Computed effects of side-chain replacements in a minibinder against allantoicase

The target was allantoicase from Pseudomonadota, possibly a single domain of the protein.

Target sequence: MAQPGEIAKIEVDTAHFKGNYPDRCSIQAAYVTGGTEQSLITQSMFWPVLLPEQKLAMDKQFHFEEPVQKLGAITHIRFNIIPDGGVSRLRLWGRLSDRKA

Starting binder sequence: DEEVEFADGRMRFRAKAGSDFEIELRILPNGFEFEDDDDDDVVEFRLPDRRIRLRLRALDDDDDDEVEVPLRVIYRSKNNGTIILRIEFEAADQ

Computed backbone of the complex, before any changes:
């Protein structure tokens, strides 16, 4: 059985944002086939959590491995910045699977 | 007023099934320019107050088996700070 990519490790980086960084962030993810762009945006609010809310700080790199949820294969992520603010980089590390959900 | 932006891209992605990969999303304030942003392995999206660069790369350096991977980014405007990224790894065999 082939699966698409799985995410295991995440980095969030607030470098360059000292007074305008987000209080927290979270990431949700799902395996989705089909749908319009509008329907995906609405659905994404209810996708399973990949990275629970994490408190951020200014001008810093955050590496997450333990809190990353084991969702299996996914095709979409939703990155949430709470309540607003800037991050300079998001990195996700994973493993490719064969095709097929 | 919110906008939804959609962009398709394709990357050469040199990996076999089971390989580790990295997705890198760089988010730049307006007014800053990358020195060289015509790299074929990077997709850039322009937003009202920032730019987003997306790169997908394999971490396994054994380059004998390349898989072409379509990418799609769905961006929702900044009114609640959400970026949706669609990565269609399984479509590379089409």
């Amino acid at each position: 059985m082939a699966q698409p990519g799985e995410i295991a490790k995440i980095e969030v980086d607030t470098a360059h944002f000292k007074g305008n960084y987000p209080d927290r962030c979270s990431i949700q993810a799902a395996y989705v086939t089909g749908g319009t762009e509008q329907s995906l945006i609405t659905q994404s609010m209810f996708w399973p959590v990949l990275l629970p809310e994490q408190k951020l700080a200014m001008d810093k790199q955050f590496h997450f491995e333990e809190p990353v949820q084991k969702l299996g294969a996914i095709t979409h992520i939703r990155f949430n910045i709470i309540p607003d603010g800037g991050v300079s980089r998001l990195r996700l590390w994973g493993r490719l699977s064969d095709r097929k959900a | 007023d919110e906008e939804v932006e959609f962009a398709d891209g394709r990357m050469r992605f040199r990996a076999k099934a089971g390989s580790d990969f990295e997705i890198e999303l760089r988010i730049l304030p307006n007014g800053f320019e990358f020195e060289d942003d015509d790299d074929d392995d990077v997709v850039e999206f322009r937003l009202p107050d920032r730019r987003i660069r997306l790169r997908l790369r394999a971490l396994d350096d054994d380059d004998d088996d390349e898989v072409e991977v379509p990418l799609r980014v769905i961006y929702r405007s900044k009114n609640n700070g959400t970026i949706i990224l669609r990565i269609e790894f399984e479509a590379a065999d089409q």

All structures and effects on binding reported here were computed, and none was measured in a laboratory.

The first mutant, F6→E + N30→G, had predicted target engagement comparable to that of the starting design, which remained the reference (the best design so far). Binder F6 had rested against target E37, and the glutamate kept that contact despite bringing like charges together. Position 30 lay in a loop away from the interface. The contact with E37 apparently did not require an aromatic ring.

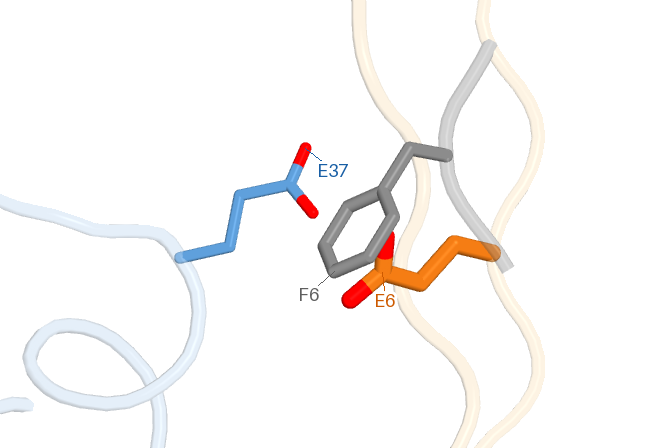
F6→E beside target E37, with the old side chain gray, the new one orange and target residues blue, as in all close-ups. These views use one predicted model apiece and draw its polar contacts as dashes; some don't hold up in repeat predictions, and the text doesn't count them.

For E22→D + I23→L + E24→K + E90→V, the computed consequence for complex formation was a large loss, and the mutant could not be placed reliably. In the reference, binder E22 and E24 on strand 2 formed salt bridges with target R91, E24 also paired with target R89, and binder I23 lay against target L92. A lysine facing those arginines may have been repelled, although no replacement was tested alone.

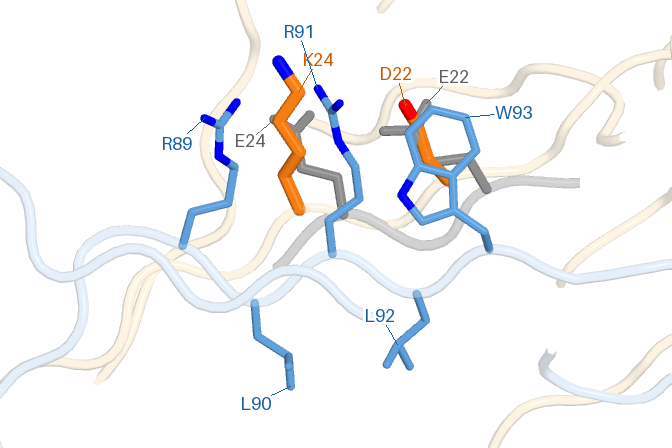
E24→K and E22→D with target residues R89 to W93.

According to the prediction, S19→W + F21→K + L85→I + R86→K made the binder far worse at holding the target, leaving no dependable model of the complex. Binder F21 had nestled among target G5, I7, G94, R95 and L96, and a charged lysine was plausibly a poor occupant of that site. Binder S19, L85 and R86 had contacted target L96, I77 and H76, respectively, so their replacement could also have contributed.

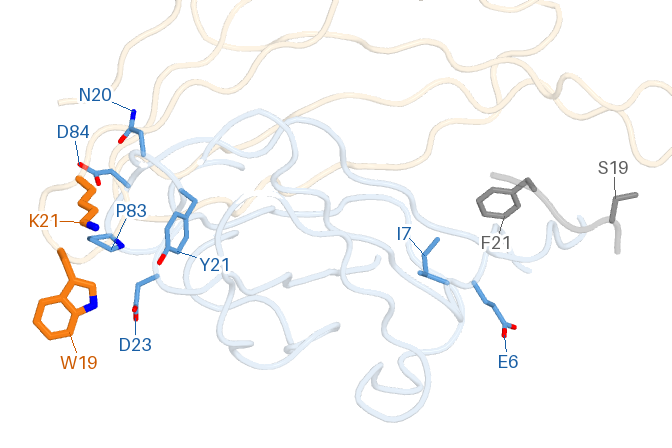
F21→K and S19→W laid onto the reference pose, with target E6, I7, N20, Y21, D23, P83 and D84.

G18→Y + F21→T sharply reduced predicted engagement, and the binding mode became uncertain. Binder G18 had made a backbone hydrogen bond to target L96. Glycine permits conformations that are difficult for tyrosine, while threonine offers much less nonpolar surface than phenylalanine, so either replacement could have unsettled this end of strand 2.

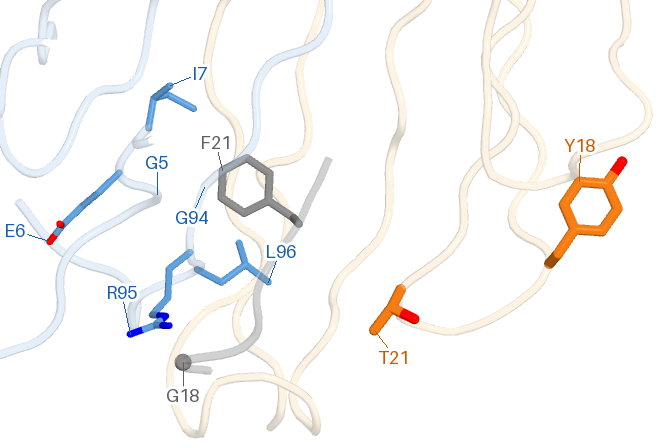
F21→T and G18→Y laid onto the reference pose, with target G5 to I7 and G94 to L96.

The modelled consequence of I23→K + E24→L + L25→Y + R50→Q was a large loss in complex formation, with no trustworthy placement. Binder I23 and L25 had joined the backbones of target L92 and L90 and leaned on those leucines, whereas binder R50 had no stable contact. Introducing charge and bulk there, while removing the salt bridges of binder E24, probably disrupted the strand pairing.

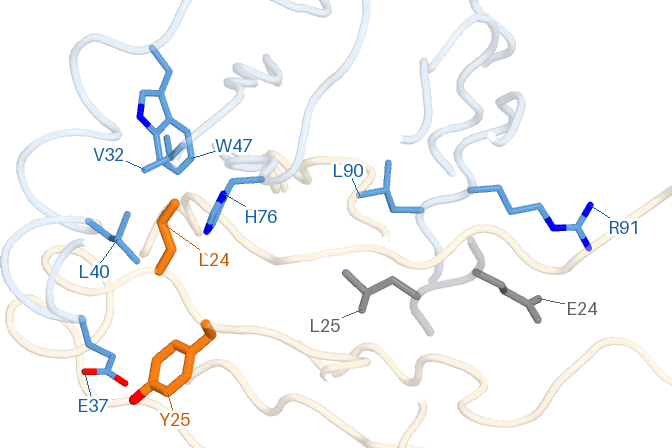
L25→Y and E24→L laid onto the reference pose, with target V32, E37, L40, W47, H76, L90 and R91.

E44→V + V67→Y was predicted to make the binder better at holding the target, and this mutant became the reference. Binder V67 on strand 5 had made no lasting contact, but the longer tyrosine reached target Q3 and L96. Binder strand 6 also gained contacts with target A2 and T75, although binder I23 lost its side-chain contact with target L92. Because position 44 stayed off the interface, the aromatic ring was the likelier contributor, but it was not isolated.

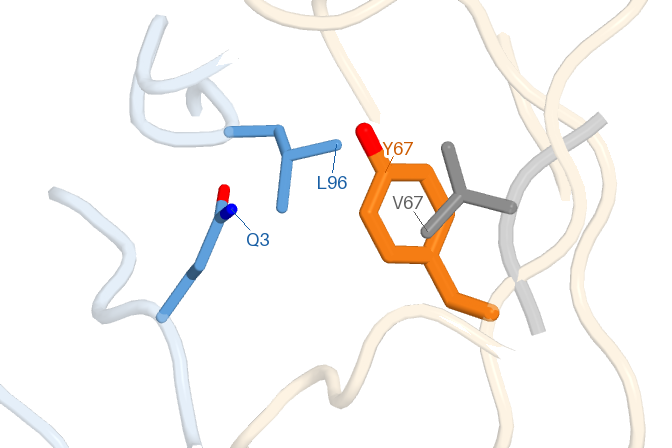
V67→Y with target Q3 and L96.

With A17→Y + G81→W + T82→V + E90→W, computed engagement fell far below the reference and no reliable complex emerged. Binder A17 had touched target D98, and on strand 6, G81 lay near target F79 and I81, T82 against target R78, and E90 against target M1. The large new rings may have crowded the interface, particularly where tryptophan replaced glycine.

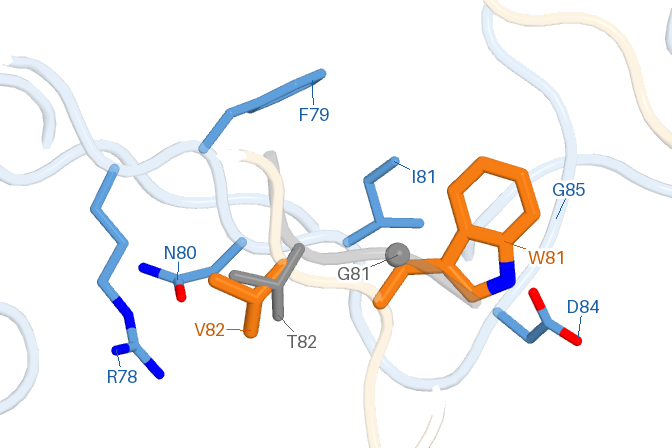
G81→W and T82→V with target R78 to I81, D84 and G85.

V4→F + F21→W + Y67→F + L85→A made no appreciable difference to predicted complex formation and was not retained. Binder W21 filled the phenylalanine's site, extended to target L92 and W93, and hydrogen-bonded to the backbone of target R95. Binder F4 and F67 preserved the contacts with target I41 and with Q3 and L96, respectively. Binder A85 lost side-chain contact with target I77 but kept the backbone bond, so gains and losses may have cancelled.

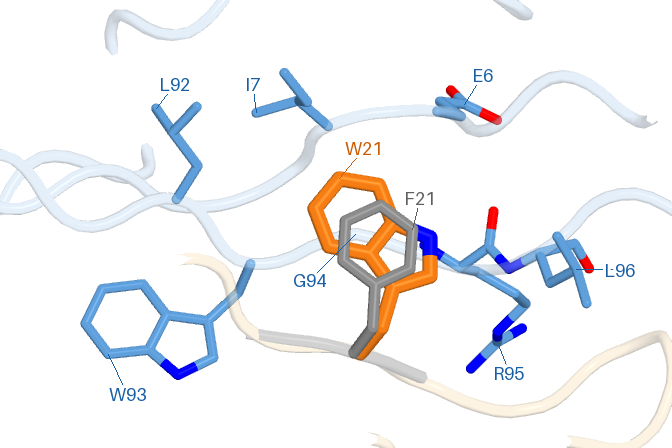
F21→W with target E6, I7 and L92 to L96.

According to the prediction, D20→R + E22→R + R26→E + E88→I improved the binder's hold on the target, and it became the reference. Binder E26 formed a salt bridge with target R89, where arginine had previously faced arginine. Binder I88 kept the contacts with target A2 and T75, now through a nonpolar side chain well suited to a strand. Binder R20 and R22, however, gave up salt bridges to target R95 and R91. Those pairs were evidently dispensable, and the replacements at 26 and 88 may have outweighed their loss.

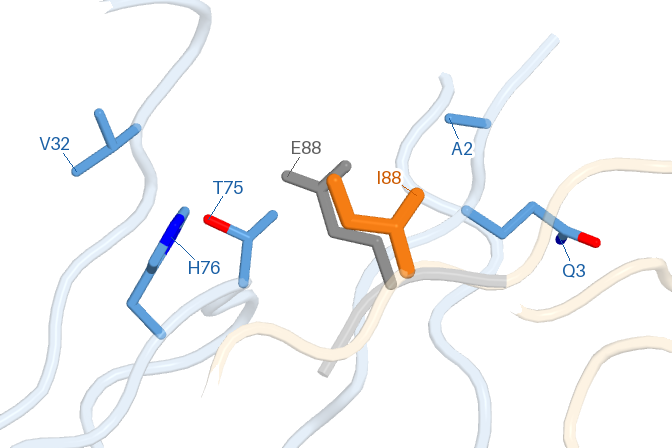
E88→I with target A2, Q3, V32, T75 and H76.

Predicted engagement for A17→S + F21→L + R22→M + N80→M was comparable to the reference, which was kept. Binder L21 no longer reached target G5 and I7 but still covered target G94 to L96, suggesting that a sizeable aliphatic group could serve here. Binder M22 lay along target R91 and W93 without charge repulsion, while S17 and M80 only grazed the target. The salt bridge between binder E26 and target R89 also disappeared.

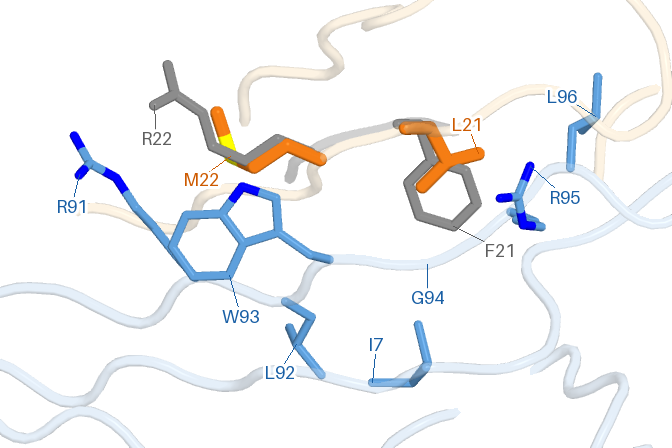
F21→L and R22→M with target I7 and R91 to L96.

F21→P + L59→K + I83→R + A91→D brought a large computed loss in complex formation, and the binder's position was unresolved. Binder F21 and I83 had made backbone hydrogen bonds with target G94 and F79, while binder L59 and A91 were peripheral. Proline lacks an amide hydrogen and distorts strands, making it a likely cause, though the arginine beside target F79 may also have mattered.

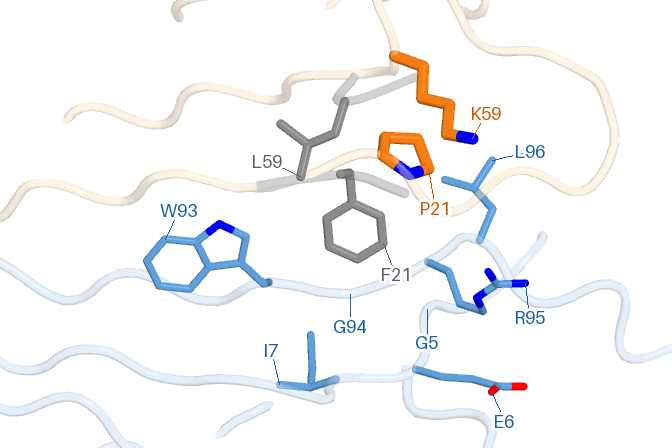
F21→P and L59→K laid onto the reference pose, with target G5 to I7 and W93 to L96.

E68→L + T82→V left the binder no better or worse at holding the target in the prediction, and was set aside. Binder position 68 remained out of contact, and V82 met target R78 as the similarly shaped threonine had. A backbone hydrogen bond appeared between binder G81 and target I81 without evident benefit.

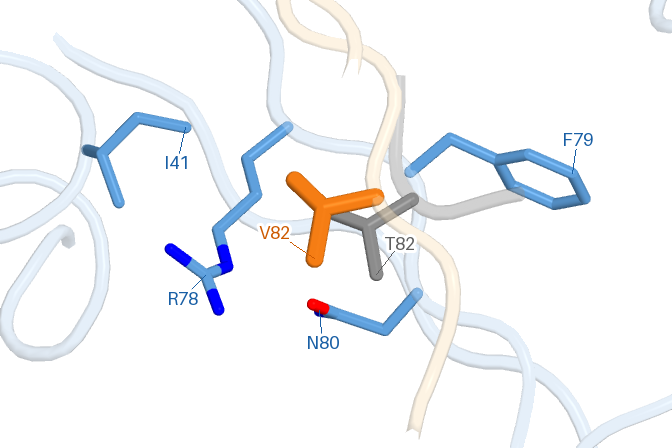
T82→V with target I41 and R78 to N80.

The predicted effect of K16→L + L25→Y + E26→Q + L85→S was a large reduction in engagement. Neutral binder Q26 lost the salt bridge to target R89. Binder Y25 and S85 still contacted target L90 and I77, but placed hydroxyl groups against nonpolar side chains, while position 16 remained marginal. Since an earlier mutant had lost that salt bridge harmlessly, these polar groups were plausible contributors.

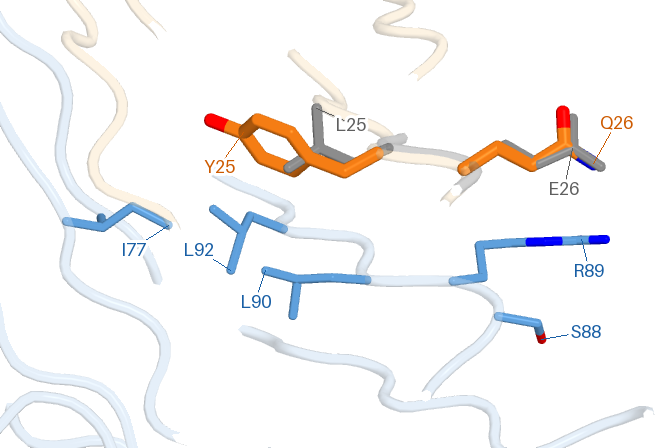
L25→Y and E26→Q with target I77, S88, R89, L90 and L92.

For E26→Y + T82→Y, the modelled result was a large loss in complex formation, with no credible binding arrangement. Binder E26 had paired with target R89 and binder T82 had abutted target R78. Tyrosine removed the complementary charge at the first site and may have been too bulky at the second, where valine had been tolerated.

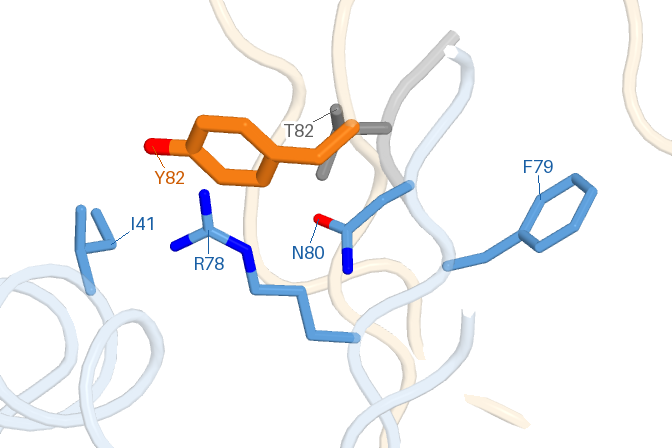
T82→Y with target I41 and R78 to N80.

According to the prediction, G18→I + F21→W + I27→R + I74→Y left the binder much worse at holding the target, and its placement was unreliable. Binder G18 and I27 had hydrogen-bonded to target R95 and S88 at opposite ends of strand 2, and binder I74 had rested on target helix residues E37 and I41. W21 had been accommodated earlier, so the other replacements were more suspect.

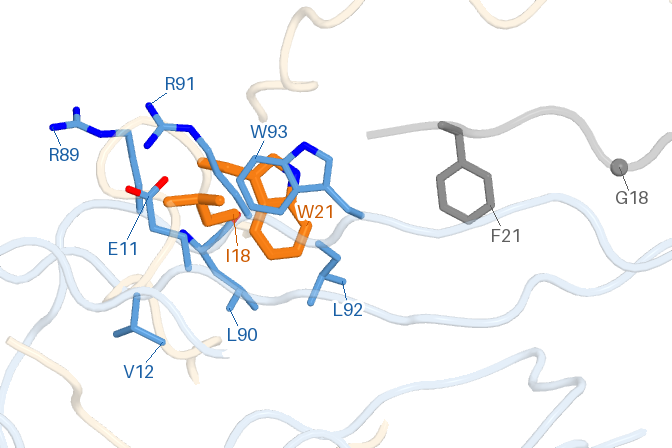
F21→W and G18→I laid onto the reference pose, with target E11, V12 and R89 to W93.

R20→Q + I23→V + R86→T + I88→S reduced predicted engagement relative to the reference. Binder Q20 settled against target R95, T86 gained a hydrogen bond to target H76, and V23 still met target L92. Binder S88 kept contact with target T75 but not A2, and a salt bridge between binder R72 and target E37 was lost. Reduced nonpolar surface at 23 and 88 may have outweighed the new contacts.

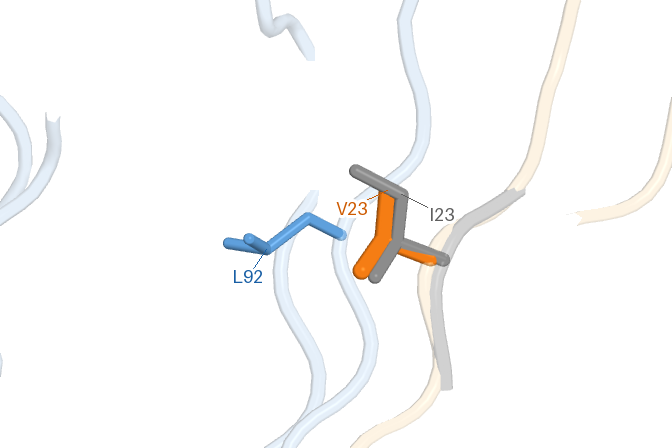
I23→V with target L92.

The computed consequence of F32→E + D63→A + T82→V + E90→K was a gain in complex formation, and the mutant became the reference. Binder loop positions 32 and 63 remained off the interface, while V82 and K90 kept the contacts with target R78 and A2. Binder G81 gained its backbone bond to target I81, but this had also accompanied T82→V earlier without benefit. The contacts therefore did not explain the gain.

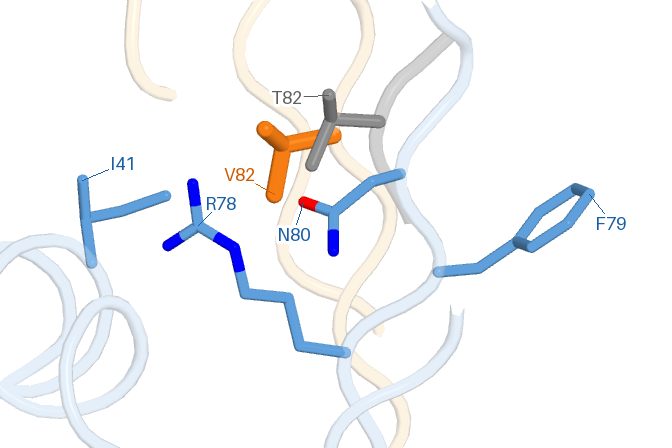
T82→V with target I41 and R78 to N80.

This last mutant was the best overall, with a confidently modelled interface and predicted binding far better than that of the starting design. It carried D20→R + E22→R + R26→E + F32→E + E44→V + D63→A + V67→Y + T82→V + E88→I + E90→K.

Final binder sequence: DEEVEFADGRMRFRAKAGSRFRIELEILPNGEEFEDDDDDDVVVFRLPDRRIRLRLRALDDDADDEYEVPLRVIYRSKNNGVIILRIIFKAADQ

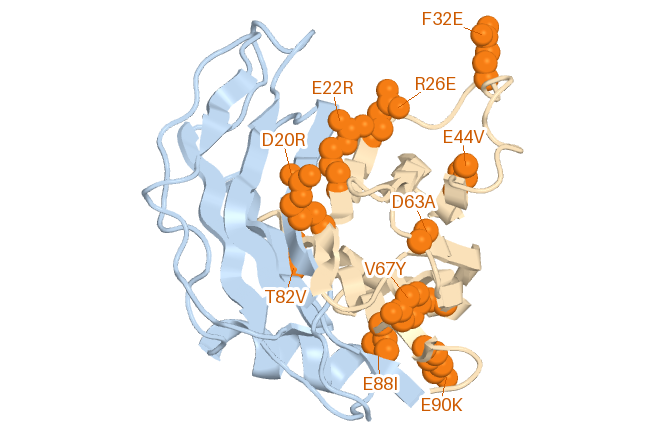
The whole final complex, with the target pale blue, the binder pale orange and side chains that differ from the start as orange spheres.

Overall, the predictions favored a binder that paired strand 2 with target S88 to L96, and strand 6 with target T75 to I81 and M1 to Q3. On the binder, they favored a sizeable hydrophobic residue at 21 (phenylalanine, tryptophan or leucine), aliphatic residues at 23, 25, 27 and 83, and glutamates at 24 and 26 facing target R91 and R89. Positions 20 and 22 did not need to be acidic. The best design also had an aromatic ring at 67 near target Q3 and L96, isoleucine at 88 against target A2 and T75, and aliphatic residues at 4, 74 and 84 around target I41. Binder position 85 accepted leucine or alanine, and 82 threonine or valine.

The predictions disfavored mutants with lysine, threonine or proline at binder position 21, tyrosine at 25 or 82, serine at 85 or 88, loss of the acid at 24, or bulky replacements of G18 and G81. Because every mutant combined several replacements, these single-position preferences remained inferences.